Interviewer: The target is a FeoC-like transcriptional regulator from Chromatiaceae, possibly just one domain of it, and the binder is a nanobody, numbered sequentially along its chain.

The target sequence is MLADVRAYLRERPLASLQDIALHLKVPPEVAQELCAVWVRKGRAERIDCASGCANCQLCQGPPAELYRWRD

The starting nanobody is EVQLLESGGGLVQPGGSLRLSCAASGRSVSNFIMAWFRQAPGKERELVSEILPNGKTDYADSVKGRFTISRDNSKNTLYLQMNSLKPEDTAVYYCNALQVIGGFTKQYWGQGTLVTVSS

Computed backbone of the complex, before any changes:
């Protein structure tokens, strides 16, 4: 499942936690733990975007937990 | 809904430069994350560079200092300036636009433009 997260994130500039959970067919909390492994390894970056965030033009709707791959 | 058209690819000698363009149509992409990917023969497609709506950029280690991503929202167009080109930069380069919608993401891909770096 860790390799599946890596492969999925490498195919796109960014993915939401919801995208990842849907792709892996797991609950969001499982997807979050898998992403957290890659973030701790310095191989992925978590980007939070919420309503009203000045740096978050990406999420002009509901809040989103986003991830991108870092080589 | 969004269509992306790359241009600017071609044959160039090592050490040369090229500028790629990606024209977006159908709607404004000013709030999208825009990116360049590339795929060399027999290799996986890889992220080259991305630019966020707030202007933050990022680059693959292999292209840092040589490539520059930029966008012109008034022309709805993404650019990649490629300097000091090497044979290993030979690939089809793809434009990607990504929108965050309702907590999910949606991608749009261009058809690609071929870059060949060869003596």
């Amino acid at each position: 499942m860790l390799a599946d997260v890596r492969a999925y994130l490498r195919e796109r500039p960014l993915a939401s936690l919801q995208d990842i959970a849907l792709h892996l067919k797991v609950p969001p909390e499982v997807a979050q733990e898998l992403c957290a492994v890659w973030v701790r390894k310095g191989r992925a970056e978590r980007i939070d975007c919420a309503s009203g965030c000045a740096n978050c033009q990406l999420c002009q709707g509901p809040p989103a937990e986003l991830y991108r791959w870092r080589d | 809904e969004v269509q992306l058209l790359e241009s600017g690819g071609g044959l160039v000698q090592p050490g040369g430069s090229l500028r790629l363009s990606c024209a977006a149509s159908g709607r404004s992409v000013s709030n999208f994350i825009m990116a360049w990917f590339r795929q060399a023969p027999g290799k996986e497609r890889e992220l080259v560079s991305e630019i966020l709506p707030n202007g933050k950029t990022d680059y693959a280690d292999s292209v840092k200092g040589r490539f520059t991503i930029s966008r012109d929202n008034s022309k709805n167009t993404l650019y990649l300036q490629m300097n000091s080109l090497k044979p290993e930069d030979t690939a089809v380069y793809y434009c990607n636009a990504l929108q965050v919608i309702g907590g999910f993401t949606k991608q749009y891909w261009g058809q690609g433009t071929l870059v060949t770096v060869s003596s």

Where do they meet?

Designer: The target offers a loop carrying Arg12, Pro13 and Leu14, a helix with Gln18 and Asp19, a longer loop around Leu58, and Arg68 on a strand. The nanobody's CDR3 lies along the first loop and the helix, while CDR2 faces Leu58 and Arg68. All structures and binding outcomes here are computed, not measured.

Interviewer: In which direction does N31G+F104P push predicted binding?

Designer: Sharply downward. In the starting binder, Asn31 in CDR1 hydrogen-bonds to target Gln60, and Phe104 in CDR3 rests against target Gln18 and Asp19. The variant has no reliable pose. Proline removes an aromatic surface and constrains the backbone, which may hurt, but either mutation could be responsible.

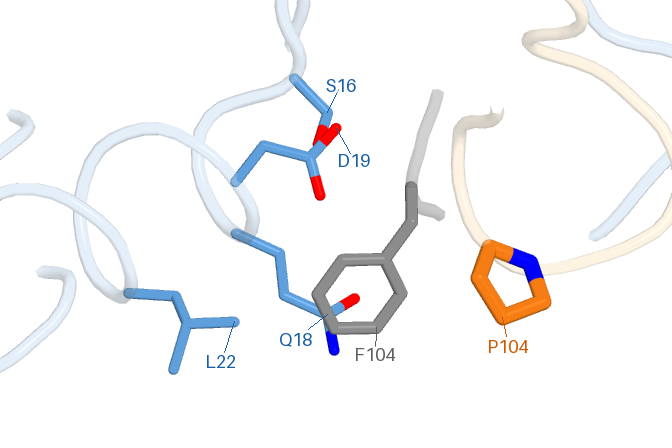
F104P beside target Ser16, Gln18, Asp19 and Leu22, with the old side chain gray, the new one orange and the target's residues blue. Here and below, any dashes link polar atoms that lie close in one sampled model; only those that persist from model to model count as bonds in the text.

Interviewer: Would N31G+F104Y be preferred over the best design so far?

Designer: No, the starting design is predicted to bind better. Tyr104 keeps the ring against target Gln18 and Asp19, while Gly31 loses the hydrogen bond to target Gln60. The drop is milder than with proline, which suggests that a ring suits position 104.

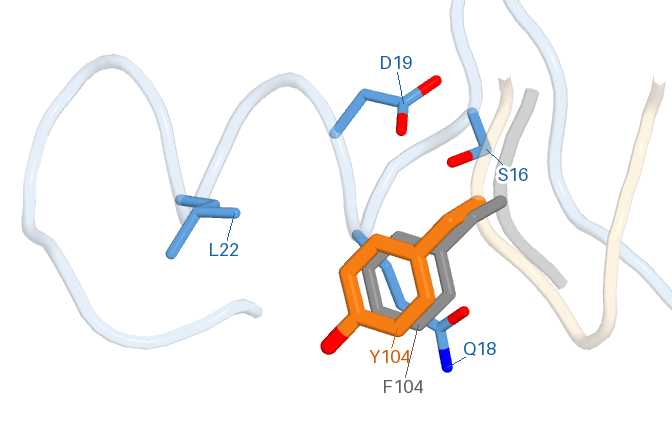
F104Y with target Ser16, Gln18, Asp19 and Leu22.

Interviewer: Would N96D+G102P, both in CDR3, strengthen the grip?

Designer: No, the modelled grip is far weaker. Binder Asn96 lies against target Pro13, and Gly102 grazes target Gln18 and Pro62. A charge beside Pro13 or a stiffer loop could be costly, but the new pose is too uncertain to tell.

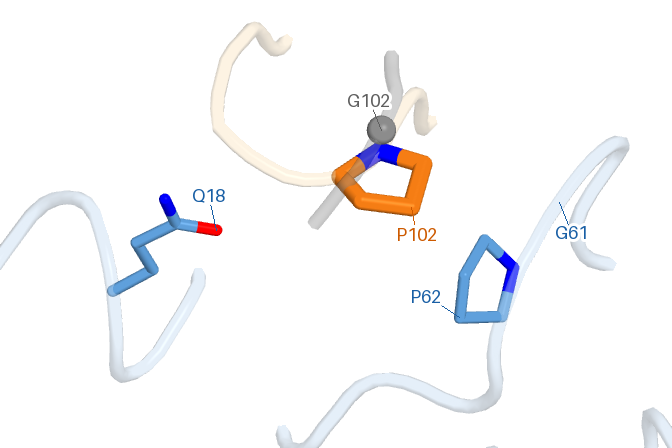
G102P with target Gln18, Gly61 and Pro62.

Interviewer: Does P53L+Q107N hold onto the target as well as before?

Designer: No, it is predicted to hold far less well, with no dependable pose. Pro53 in CDR2 sits against target Gln57 and Leu58, and Gln107 in CDR3 against target Arg12. Leucine may loosen the CDR2 turn, and the shorter asparagine may not reach Arg12.

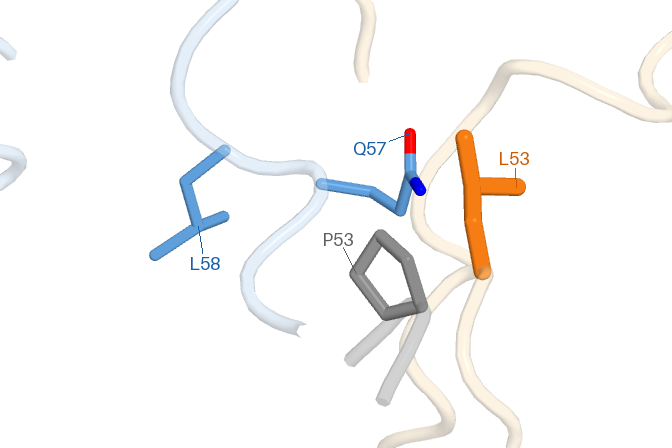
P53L with target Gln57 and Leu58.

Interviewer: Which way does N31H+G103S move binding?

Designer: Downward, in the prediction. The mutations replace Asn31, the partner of target Gln60, and CDR3's Gly103, whose backbone hydrogen-bonds to target Ser16. Serine could in principle keep that bond, but without a trustworthy pose the loss goes unexplained.

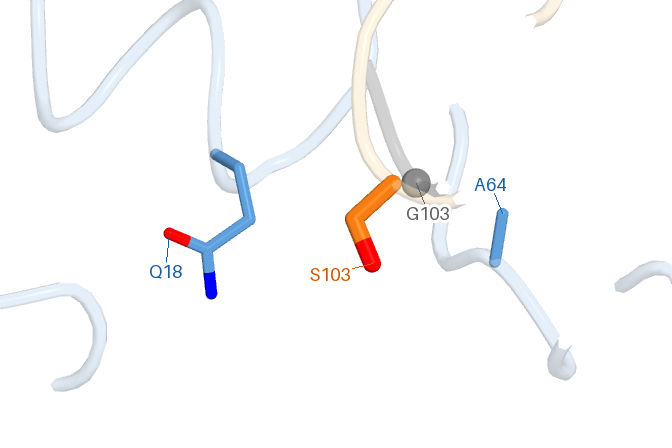
G103S with target Gln18 and Ala64.

Interviewer: Would L52E+G102V be the preferred binder?

Designer: No, the starting design is expected to bind far better. Leu52 in CDR2 only brushes target Leu58, yet glutamate would put a charge beside that greasy side chain. Valine also restricts the backbone at 102. Both explanations are tentative, since the variant's placement is uncertain.

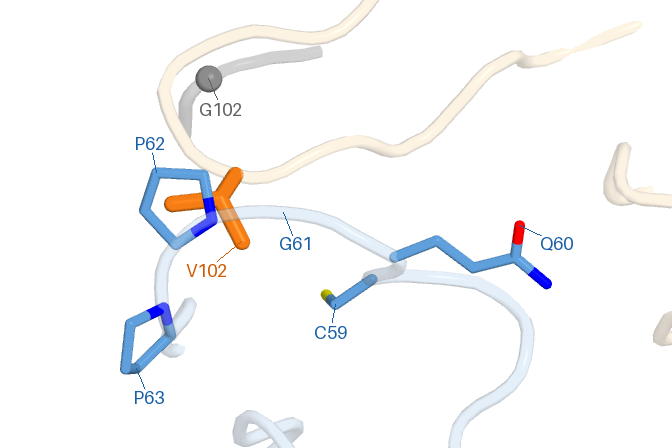
G102V, laid onto the earlier design's pose, with target Cys59, Gln60, Gly61, Pro62 and Pro63.

Interviewer: Would G102L+Q107G tighten the grip?

Designer: No, the predicted grip weakens greatly, again without a clear pose. Glycine at 107 removes the side chain lying against target Arg12. Proline, valine and leucine at 102 all appear in large losses, so CDR3 may need glycine's flexibility there, though each comes with another mutation.

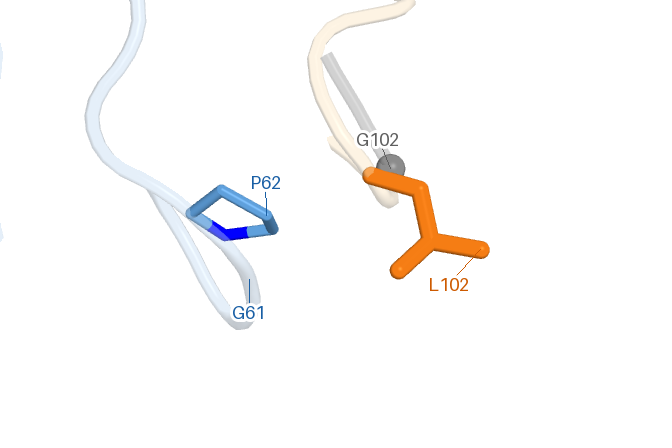
G102L with target Gly61 and Pro62.

Interviewer: Does G103L+F104I hold on as well?

Designer: No, far less well by prediction, and no convincing pose emerges. These neighbors normally provide the backbone bond to target Ser16 and the ring against target Gln18 and Asp19. Two branched, greasy side chains may fit this polar patch poorly.

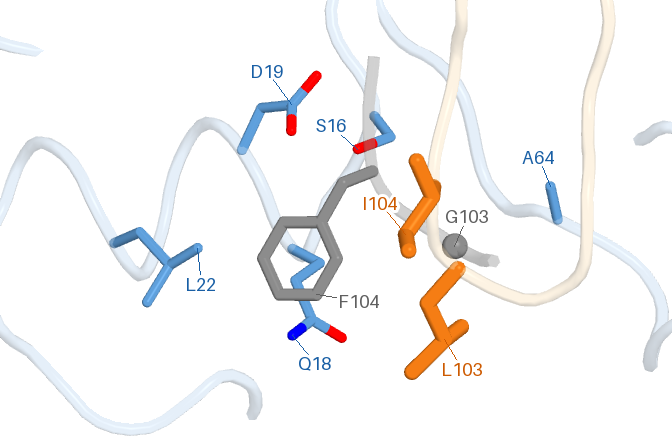
G103L+F104I with target Ser16, Gln18, Asp19, Leu22 and Ala64.

Interviewer: Where does N54D+K106E push binding?

Designer: Predicted binding goes down. Position 54 in CDR2 skims target Asn55 and Gln57 either way, and 106 in CDR3 has no stable contact. Elsewhere, binder Glu44 gains a salt bridge to target Arg6, and binder Gln99 and Val100 hydrogen-bond to target Gln60. However, binder Pro53 and Asp58 lose their packing on target Leu58 and Arg68, respectively. The added negative charge may shift the fit at CDR2's expense.

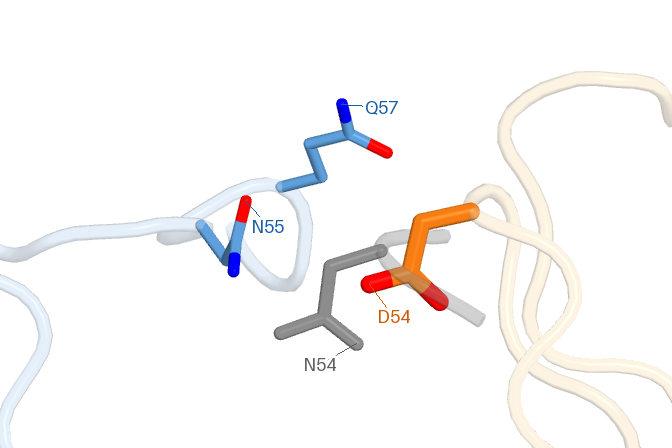
N54D with target Asn55 and Gln57.

Interviewer: Would G103S+Q107I be favored over the best design so far?

Designer: No, the starting design is predicted to bind far better, and the variant's pose is unresolved. Isoleucine replaces the polar glutamine alongside target Arg12. Asparagine, glycine and isoleucine at 107 all accompany large losses, hinting that glutamine's reach and polarity matter, although Ser103 may share the blame.

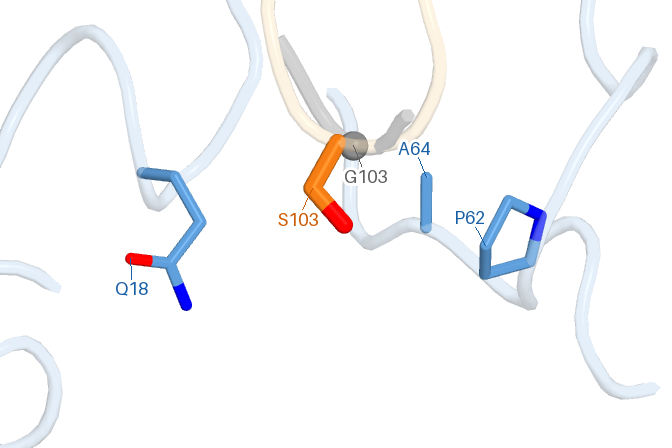
G103S with target Gln18, Pro62 and Ala64.

Interviewer: Would E50D+I101V strengthen the grip?

Designer: Yes, it strengthens predicted binding, and both mutations carry forward. In CDR2, Glu50 both packs against target Arg68 and forms a salt bridge with it. Asp50 keeps just the bridge, while binder Asp58 lets go of Arg68. Position 101 in CDR3 has no lasting contact before or after. The shorter acid may suit the spacing, but the contacts don't explain the gain.

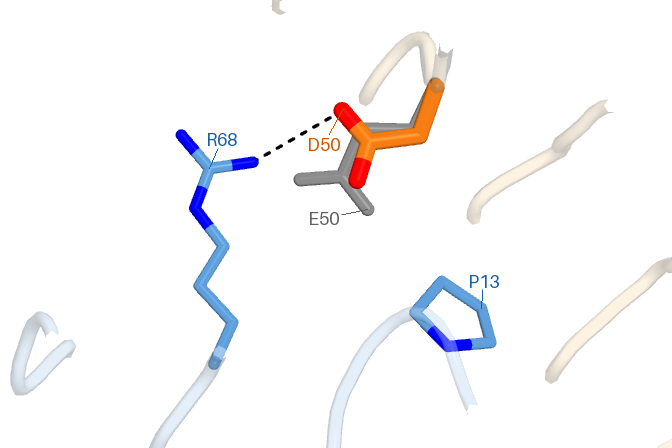
E50D with target Pro13 and Arg68.

Interviewer: Does adding D58I+G103Q hold the target as well as that design does?

Designer: Yes, about as well in the model, so neither mutation is kept. Gln103 retains the backbone bond to target Ser16, packs against target Gln18 and Ala64, and hydrogen-bonds to the backbone of target Pro62 and Pro63. In CDR2, Ile58 trades a salt bridge with target Arg70 for packing on Arg68. A gain and a loss may be cancelling.

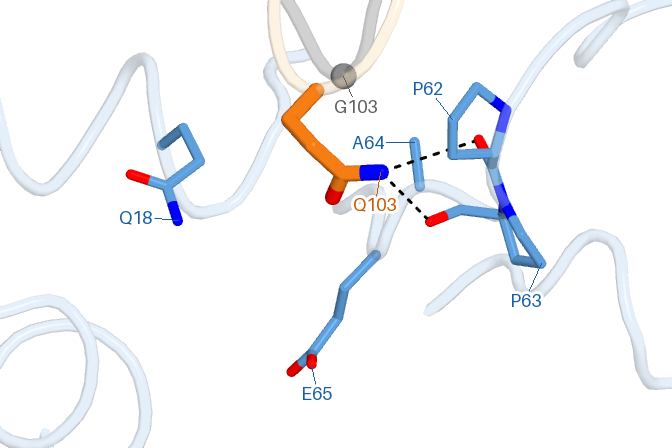
G103Q with target Gln18, Pro62, Pro63, Ala64 and Glu65.

Interviewer: In which direction does L98A+G103P take binding?

Designer: Downward, as computed. Leu98 in CDR3 covers target Pro13 and Leu14, which alanine hardly reaches. Pro103 keeps the backbone bond to target Ser16 and adds contact with Gln18, so the lost hydrophobic packing at 98 is the likelier cause.

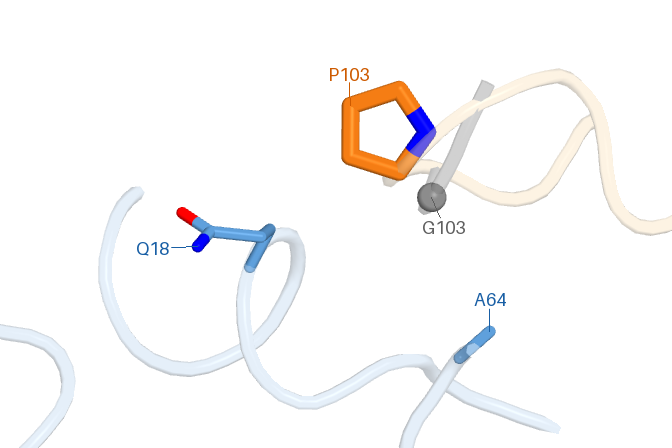
G103P with target Gln18 and Ala64.

Interviewer: Would I33L+G103Q be preferred?

Designer: Yes, it is predicted to bind better and becomes the best design so far. In CDR1, Ile33 touches target Pro13 and Leu58, whereas Leu33 settles on Pro13 and Leu14. Gln103 again reaches target Gln18, Ala64 and the backbone of Pro62 and Pro63, a good use of a long side chain with an amide tip. Binder Leu52 now packs on target Leu58, and binder Asp58 regains its bridge to target Arg68, though binder Lys56 loses one to target Glu45. The credit belongs to the pair.

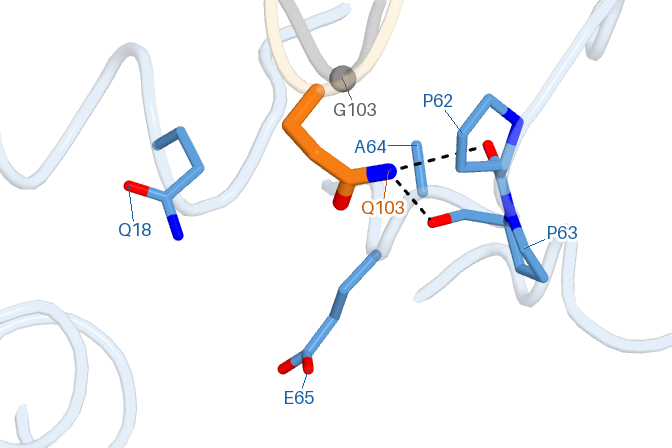
G103Q with target Gln18, Pro62, Pro63, Ala64 and Glu65.

Interviewer: Would N96G+F104W firm up the grip?

Designer: No, the predicted grip weakens. Trp104 keeps target Gln18 and Asp19 and extends to Leu22, but Gly96 gives up target Pro13, and binder Gln107 leaves target Arg12. Binder Trp109 picks up Pro13, yet the new contacts apparently don't compensate.

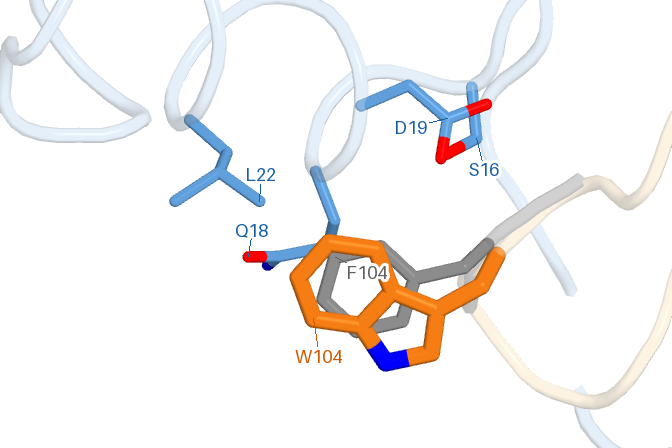
F104W with target Ser16, Gln18, Asp19 and Leu22.

Interviewer: Does P53Y+L98I hold on as well as before?

Designer: No, it is expected to hold far less well. Ile98 still covers target Pro13 and Leu14, but Tyr53 meets target Cys56 in place of Gln57 and Leu58. Binder Leu52 also loses target Leu58, and binder Gln107 loses target Arg12. Together with the P53L round, this suggests that proline shapes CDR2 to fit the target's loop.

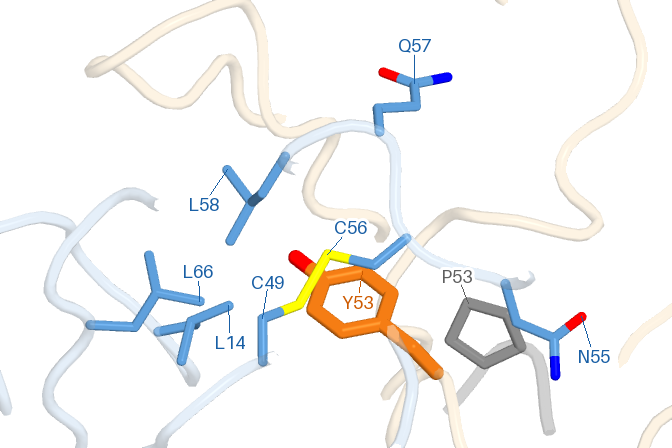
P53Y with target Leu14, Cys49, Asn55, Cys56, Gln57, Leu58 and Leu66.

Interviewer: Which way does N31G+L52Y push binding?

Designer: Upward, by prediction, and both mutations are kept. Tyr52 preserves leucine's contact with target Leu58 and extends to Cys56, while binder Asn54 gains packing on target Gln57. Asn31 by now only grazes the target, so glycine gives up little. The broad ring plausibly covers this loop better, though its effect isn't isolated.

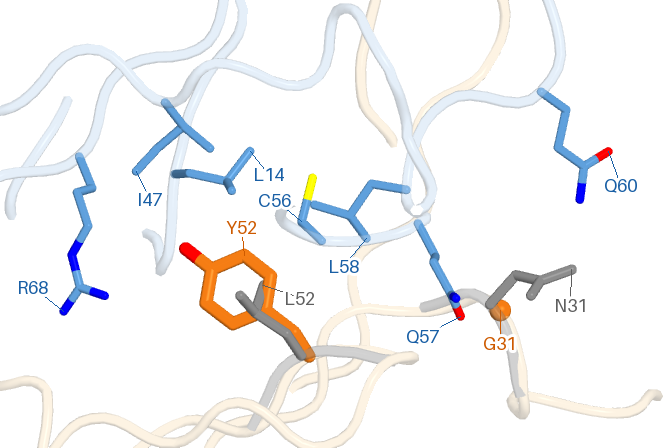
N31G+L52Y with target Leu14, Ile47, Cys56, Gln57, Leu58, Gln60 and Arg68.

Interviewer: Which design is best overall?

Designer: The one carrying N31G+I33L+E50D+L52Y+I101V+G103Q. It is predicted to bind far better than the start, with a confidently modelled interface.

Its sequence is EVQLLESGGGLVQPGGSLRLSCAASGRSVSGFLMAWFRQAPGKERELVSDIYPNGKTDYADSVKGRFTISRDNSKNTLYLQMNSLKPEDTAVYYCNALQVVGQFTKQYWGQGTLVTVSS

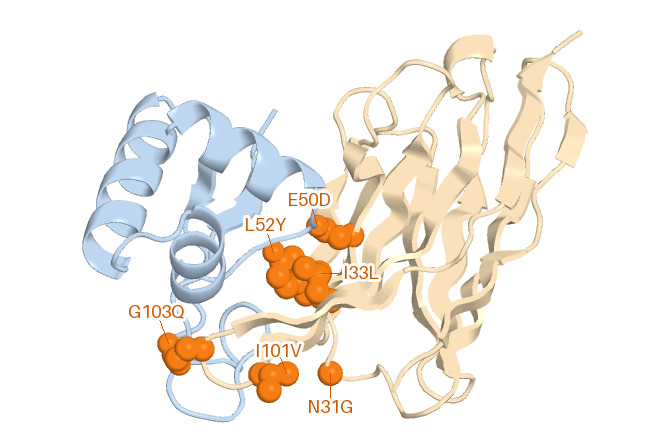
The whole final complex, with the target pale blue, the binder pale orange and side chains that differ from the start as orange spheres.

Interviewer: What does this target want from a binder?

Designer: The predictions favor close packing around target Pro13 and Leu14, centered on binder Leu33 and Leu98, with Ala35, Phe37 and Asn96 also on Pro13. They favor binder Tyr52, Pro53 and Val100 against target Leu58. Acidic side chains suit the target's arginines: binder Asp50 and Asp58 pair with Arg68, and Glu44 with Arg10.

In CDR3, they favor a long polar Gln103 reaching the backbone of target Pro62, a ring at 104 against target Gln18, Thr105 hydrogen-bonding to target Asp19, and Gln107 beside target Arg12.

They argue against replacing binder Pro53, Asn96, Gly102 or Gln107, shrinking Leu98, removing the ring at 104, or putting acids at 52 and 54. Because the mutations come in pairs, each of these cautions is an inference.